Student: The target is a bacterial CMP/dCMP-type deaminase domain-containing protein: MKIIHKTIRKSYANWNPNPLIRCYHYAAAFDGNKMICFTQNNPIKTHARAYRIGEQFNLPKYKEYPYVHAESHLISKLLDRYNTIDPNWSICVIRINRKGLILGSKPCDNCSKLLKAVGLESVYYSTDDGNFVDSDSNYLILS

The starting nanobody is: QVQLVESGGGLVQPGRSLRLSCAASGYILSLHLTAWYRQAPGKQRELVASIIPTGNTDYADSVKGRFTISRDNGKNTVYLQMNSLKPEDTAVYYCNVQQTGYWGQGTQVTVSS

In silico complex, binder last:
């Protein structure tokens, strides 16, 4: 639960709504309870990062349609900083809309394949009611 | 289970003040957008004020400068300070988290001579 609480607080600290951005996606990586990386989607500058990830992990959909979600941005930054992905790390993904409501952030098929390919087992993501699901599909009410 | 309990309403004269409270259990208010809504008889429920986890607030135009939303994270409670009350502020006031289906019974505020 501390992972989820830290992700929510960090995401809102970076949330600055503007009329040109429809989607505010964030992803955080953790070693235990320590946040080691935090990213946000970037629909303009992130195509090169998505393409590089597609090459490195043999994921052709990233090369053909190099959309950069917060998850692929996060993996790219972790590799840049640490040269590796530790399978004991955890990932938490969240989406916030322009009104400040937490909405569902289940990783897309491409990002799910990426997370599996890099060996990350512990993944948490938000649901449309502002709660979370873990990688075993357990529903987590924030209490 | 999630439970929201509003309190602090009453009958007051125009120009007076009231402070509403919303205590939550089973849910951490400081992690989400929390808001006060109001509904007058025969009218649609309307957003009055909101607060997000950073503490930033937003208000309906009809209450700006008169109402203040605040949060006490230690008590898991959100407040609405209502100053300079007017008859058009008469309504049942509700708190809500994340626009979810978790609503309390509300607290009646009546502003009348």
């Amino acid at each position: 639960m501390k992972i989820i609480h830290k992700t929510i607080r960090k995401s809102y600290a970076n949330w600055n709504p503007n009329p040109l951005i429809r989607c505010y996606h964030y992803a955080a990586a953790f070693d235990g309870n320590k946040m080691i990386c935090f990213t946000q989607n970037n629909p303009i500058k992130t195509h090169a990062r998505a393409y590089r990830i597609g090459e490195q992990f043999n994921l052709p959909k990233y090369k053909e349609y190099p959309y950069v979600h917060a998850e692929s941005h996060l993996i790219s930054k972790l590799l840049d900083r640490y040269n590796t992905i530790d399978p004991n790390w955890s990932i938490c993904v969240i989406r916030i809309n322009r009104k400040g409501l937490i909405l569902g952030s289940k990783p897309c098929d491409n990002c799910s394949k990426l997370l599996k390919a890099v060996g990350l087992e512990s993944v948490y993501y938000s649901t449309d009611d502002g709660n979370f699901v873990d990688s075993d599909s357990n529903y987590l009410i924030l209490s | 289970q999630v439970q929201l309990v509003e309190s602090g309403g009453g009958l007051v004269q125009p120009g007076r003040s009231l402070r509403l409270s919303c205590a939550a259990s089973g849910y951490i208010l400081s992690l989400h957008l929390t808001a006060w809504y109001r509904q007058a008889p025969g009218k649609q429920r309307e957003l009055v004020a909101s607060i997000i986890p950073t503490g930033n607030t937003d208000y309906a135009d009809s209450v700006k400068g008169r109402f203040t939303i605040s949060r006490d994270n230690g008590k898991n409670t959100v407040y609405l300070q209502m100053n300079s009350l007017k008859p058009e502020d008469t309504a049942v006031y509700y708190c809500n988290v994340q626009q979810t289906g978790y609503w309390g019974q509300g607290t009646q505020v009546t502003v009348s001579s």

Numbering sequentially along each chain, how does it sit?

Tutor: In CDR1, the binder's L31 rests against target helix residues H5, I8 and R9, while Y27 and I28 meet the target's I141 to S143. CDR2 covers the target's Y12 and W15, and CDR3 lies along its L101, I102 and G130. All structures and binding changes here are computed by structure prediction, not measured. Each variant is compared with the working design, the best so far.

Student: Binder G26 grazes target I141 to S143, and P53 contacts target Y12. Would G to S at position 26 with P to T at 53 change predicted binding?

Tutor: Yes, it becomes much weaker, and no reliable pose emerges. Both glycine and proline influence backbone shape, so either loop may be disturbed.

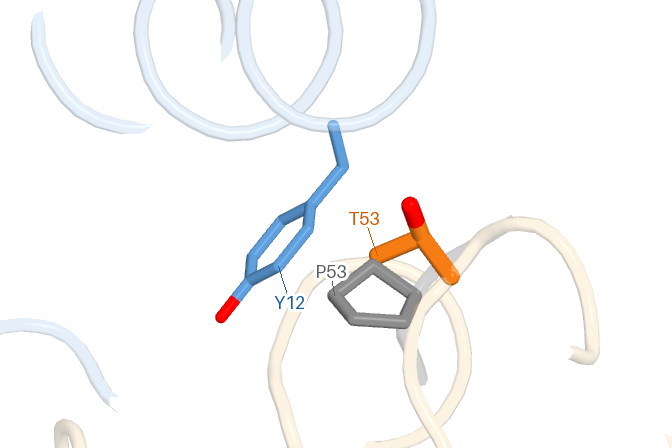
P to T at position 53 beside target Y12, with the old side chain gray, the new one orange and target residues blue. Each close-up shows one of several predicted models, with close polar atoms joined by dashes; the text follows the consensus of the predictions, so the two can differ.

Student: Binder L33 contacts target G100 and L101, and T100 brushes target D129. Is L to H at position 33 with T to S at 100 a predicted upgrade?

Tutor: No, it's a sideways move, so we keep the starting design. H33 still meets target L101, while S100 has no lasting contact. Histidine's flat ring can apparently stand in for leucine.

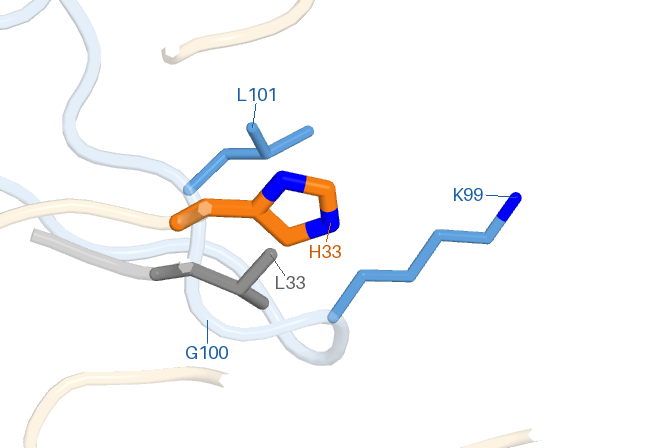
L to H at position 33, near target K99, G100 and L101.

Student: Binder I52 touches target Y12 and W15, and T54 touches Y12. Do I to V at position 52 and T to D at 54 leave affinity intact?

Tutor: No, predicted affinity drops. Both new residues keep the same partners, so contacts don't explain it. A charge against an aromatic ring may be costly.

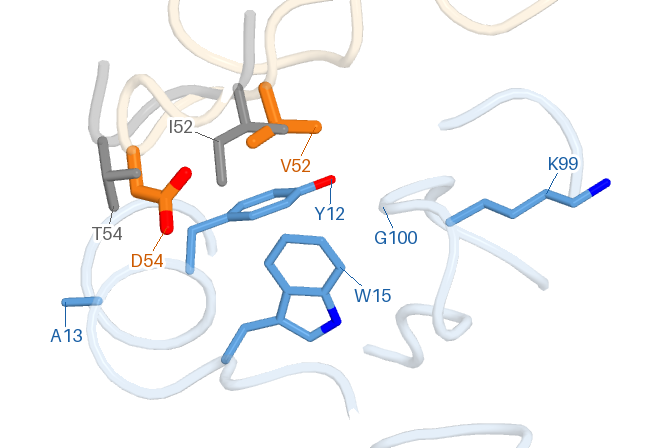
I to V at position 52 and T to D at 54, near target Y12 and W15.

Student: Binder L31 reaches the target's helix and L142, and P53 its Y12. With L to V at position 31 and P to G at 53, does the variant bind less well?

Tutor: Yes, far less well in the model, which finds no convincing pose. Valine has less reach and glycine loosens the loop; either could be responsible.

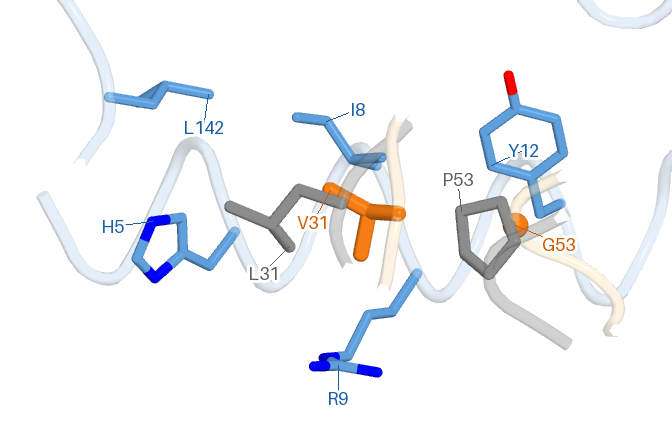
L to V at position 31 and P to G at 53, near target H5, I8, R9, Y12 and L142.

Student: Binder Y27 leans on target I141; I28 touches target S143 and bonds backbone to backbone with L142. Is binding diminished by Y to T at position 27 and I to T at 28?

Tutor: Yes, the prediction is weaker. The threonines hydrogen-bond to the target backbone at L142 and S143, but that probably fails to repay the lost packing.

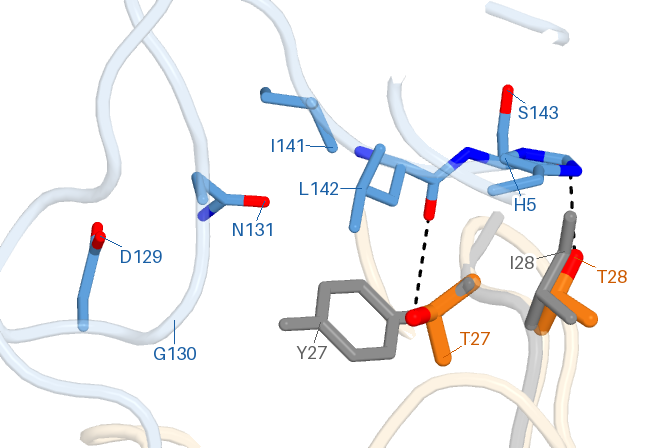
Y to T at position 27 and I to T at 28, near target I141, L142 and S143.

Student: Binder L33 sits on target G100 and L101, and I52 on Y12 and W15. True or false: L to H at position 33 with I to V at 52 would favor binding.

Tutor: True, as modelled, and this becomes the working design. H33 keeps both partners and V52 now touches target W15 and G100, though binder I28 loses its backbone bond. Both mutations appeared earlier without a gain, so they may fit well together, or their earlier companions may have masked a benefit.

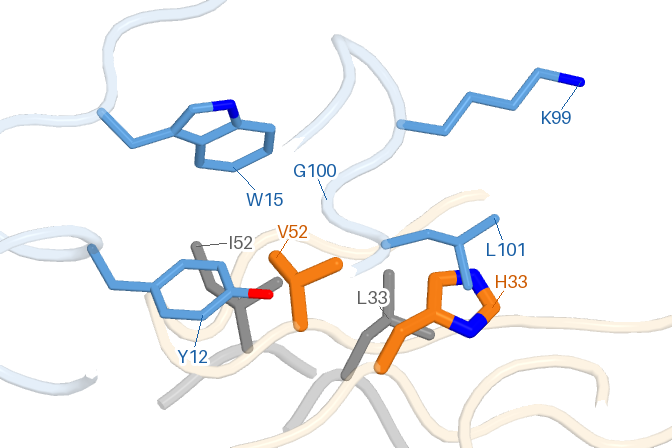
L to H at position 33 and I to V at 52, near target W15, G100 and L101.

Student: Binder I28 touches target S143, H33 touches G100 and L101, and V52 touches W15 and G100. Would I to Y at position 28, H to W at 33 and V to D at 52 alter binding?

Tutor: Yes, it is predicted to weaken greatly. Y28 adds target H5, W33 keeps its partners, and D52 retains only W15. Crowding or a charge against tryptophan could be to blame.

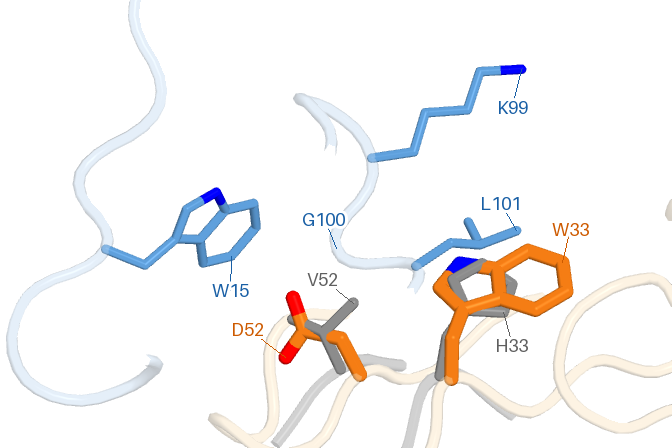
H to W at position 33 and V to D at 52, near target W15, G100 and L101.

Student: Binder G26 skims target I141 to S143; H32 contacts target L142 and G130, hydrogen-bonding to G130's backbone. Is G to S at position 26 with H to Q at 32 an upgrade?

Tutor: No, a predicted downgrade. S26 stays peripheral, Q32 keeps only L142, and binder Y27 loses a hydrogen bond it had to target D129's backbone. Those losses may matter, as may giving up glycine.

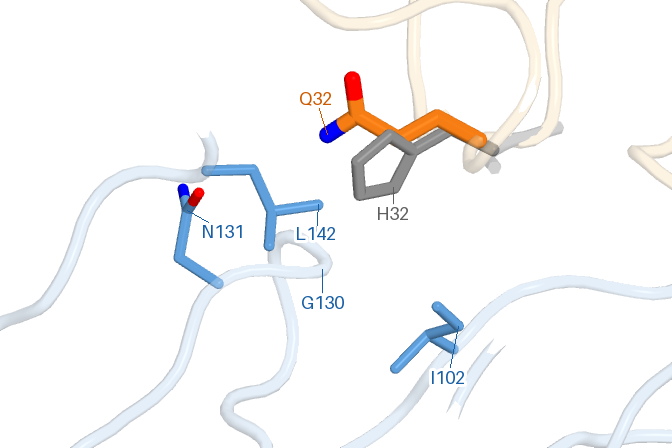
H to Q at position 32, near target G130 and L142.

Student: Binder G26 has that same light contact, and L31 lies on target H5, I8 and R9. Does affinity survive G to D at position 26 and L to M at 31?

Tutor: It falls in the prediction, although the contacts are unchanged and offer no explanation. Every replacement at either position has accompanied a decline, but never in isolation.

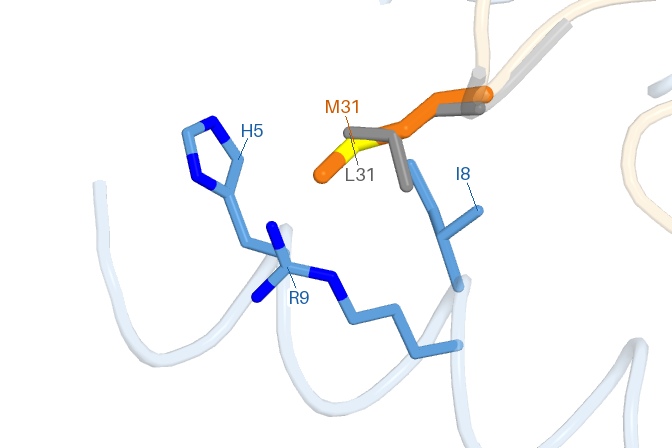
L to M at position 31, against target H5, I8 and R9.

Student: Binder I28 contacts target S143, and T54 target Y12. Does the variant with I to L at position 28 and T to N at 54 bind less well?

Tutor: No, it is expected to bind better and becomes the working design. L28 keeps S143, N54 adds a hydrogen bond to Y12's backbone, and binder V52 regains Y12. A neutral amide can donate a hydrogen bond where aspartate cannot, which may help, though L28 could contribute too.

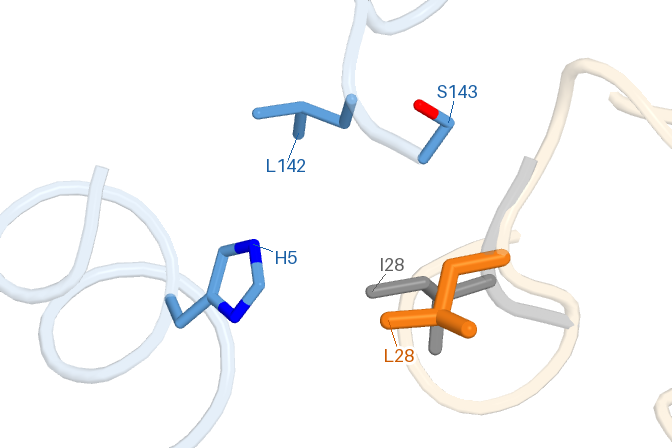
I to L at position 28, near target H5, L142 and S143.

Student: Binder H32 contacts target G130 and L142; Q98 spans target L101, I102, D129 and G130, bonding to I102's backbone; Q99 touches L101. Is binding diminished by H to V at position 32, Q to N at 98 and Q to E at 99?

Tutor: No, modelled binding is enhanced, and all three enter the working design. N98 adds a hydrogen bond to target D128's backbone, E99 stays on L101, and V32 only grazes I102. Binder Y27 switches its hydrogen bond from target D129 to G130 and settles against I141 and L142. The smaller residues may allow a closer fit, with Y27 taking over H32's role.

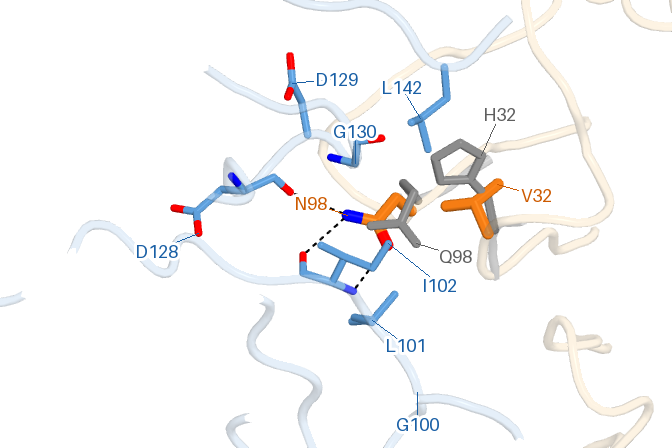
Q to N at position 98 and H to V at 32, near target I102, D128 and G130.

Student: Binder S30, N56 and G101 lightly touch target R9, W15 and D129, respectively. True or false: S to E at position 30, N to Y at 56 and G to P at 101 would favor binding.

Tutor: False; predicted binding is about the same, so the working design stays. E30 forms a salt bridge with target R9, Y56 meets target W15 and P17, and P101 has no stable contact. Binder E99 also pairs with target K99, but binder T100 and Y102 lose hydrogen bonds to target D128 and N131. Gains and losses may cancel.

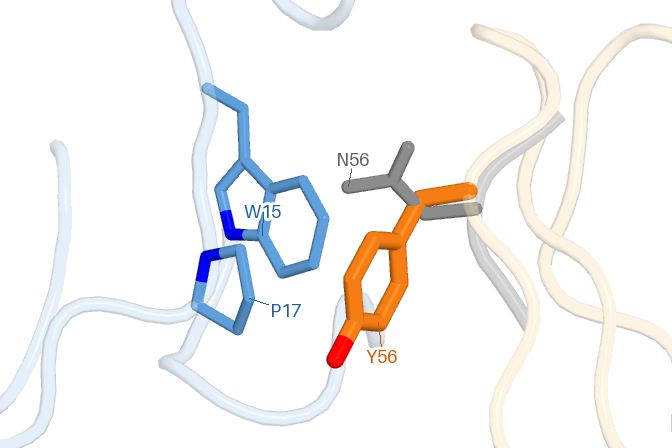
N to Y at position 56, beside target W15 and P17.

Student: Binder Y27 engages target G130, I141 and L142, L31 the helix and L142, and G101 just brushes D129. Would Y to L at position 27, L to K at 31 and G to F at 101 change binding?

Tutor: Yes, it is computed to be far weaker, with no dependable pose. Plausible causes include losing tyrosine's hydroxyl, placing lysine near target R9, and adding bulk to CDR3.

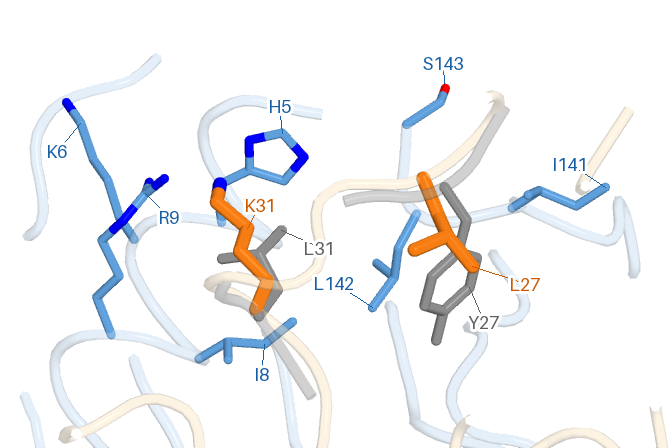
L to K at position 31 and Y to L at 27, overlaid on the earlier design's pose near target R9, I141 and L142.

Student: Binder N54 bonds to the target backbone at Y12, and N98 at I102 and D128. Is N to K at position 54 with N to P at 98 an upgrade?

Tutor: No, it's a large predicted downgrade, and the pose is uncertain. Both amides disappear, and proline may also distort CDR3.

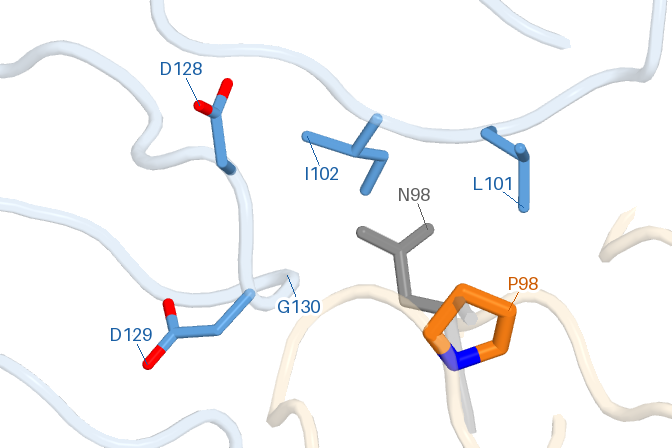
N to P at position 98, overlaid on the earlier design's pose near target I102 and D128.

Student: Binder H33, N98 and E99 all contact target L101, with N98 also making those backbone bonds. Do H to F at position 33, N to S at 98 and E to D at 99 preserve affinity?

Tutor: No, predicted affinity drops sharply, without a trustworthy pose. Serine and aspartate may be too short, or phenylalanine may fit poorly.

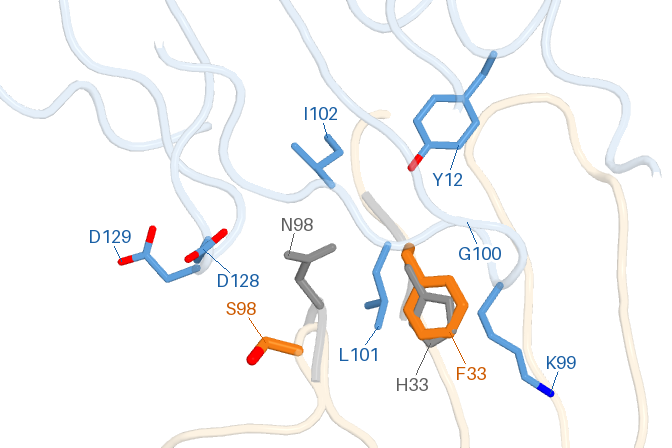
N to S at position 98 and H to F at 33, near target L101, I102 and D128.

Student: Which design is best overall?

Tutor: The one carrying L28, V32, H33, V52, N54, N98 and E99, with a confidently modelled interface and far better predicted binding than the start: QVQLVESGGGLVQPGRSLRLSCAASGYLLSLVHTAWYRQAPGKQRELVASIVPNGNTDYADSVKGRFTISRDNGKNTVYLQMNSLKPEDTAVYYCNVNETGYWGQGTQVTVSS

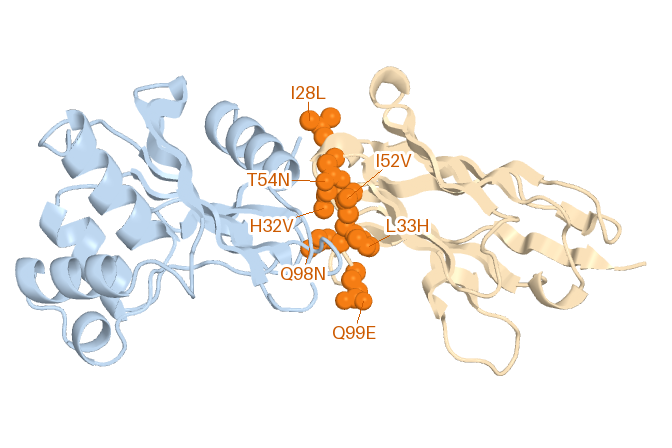
The final complex, with the target pale blue, the binder pale orange and side chains that differ from the start as orange spheres.

Student: So what does this target want?

Tutor: The predictions favor compact packing combined with hydrogen bonds to the target's backbone. In CDR1, that means Y27 bonding to target G130, aliphatic L28 beside target S143, L31 on the helix, and H33 over target G100 and L101. In CDR2, small hydrophobic V52, rigid P53 and neutral N54 suit the target's Y12 and W15 patch. In CDR3, N98 bonds to target I102 and D128, supported by E99, T100 and Y102.

They disfavor variants that replace binder G26, Y27, L31 or P53, put charges at 52 or 54, place tryptophan or phenylalanine at 33, or lose the amide at 98. Extra salt bridges at the edge bring no evident net gain. Since the mutations come in groups, each single-position preference remains an inference.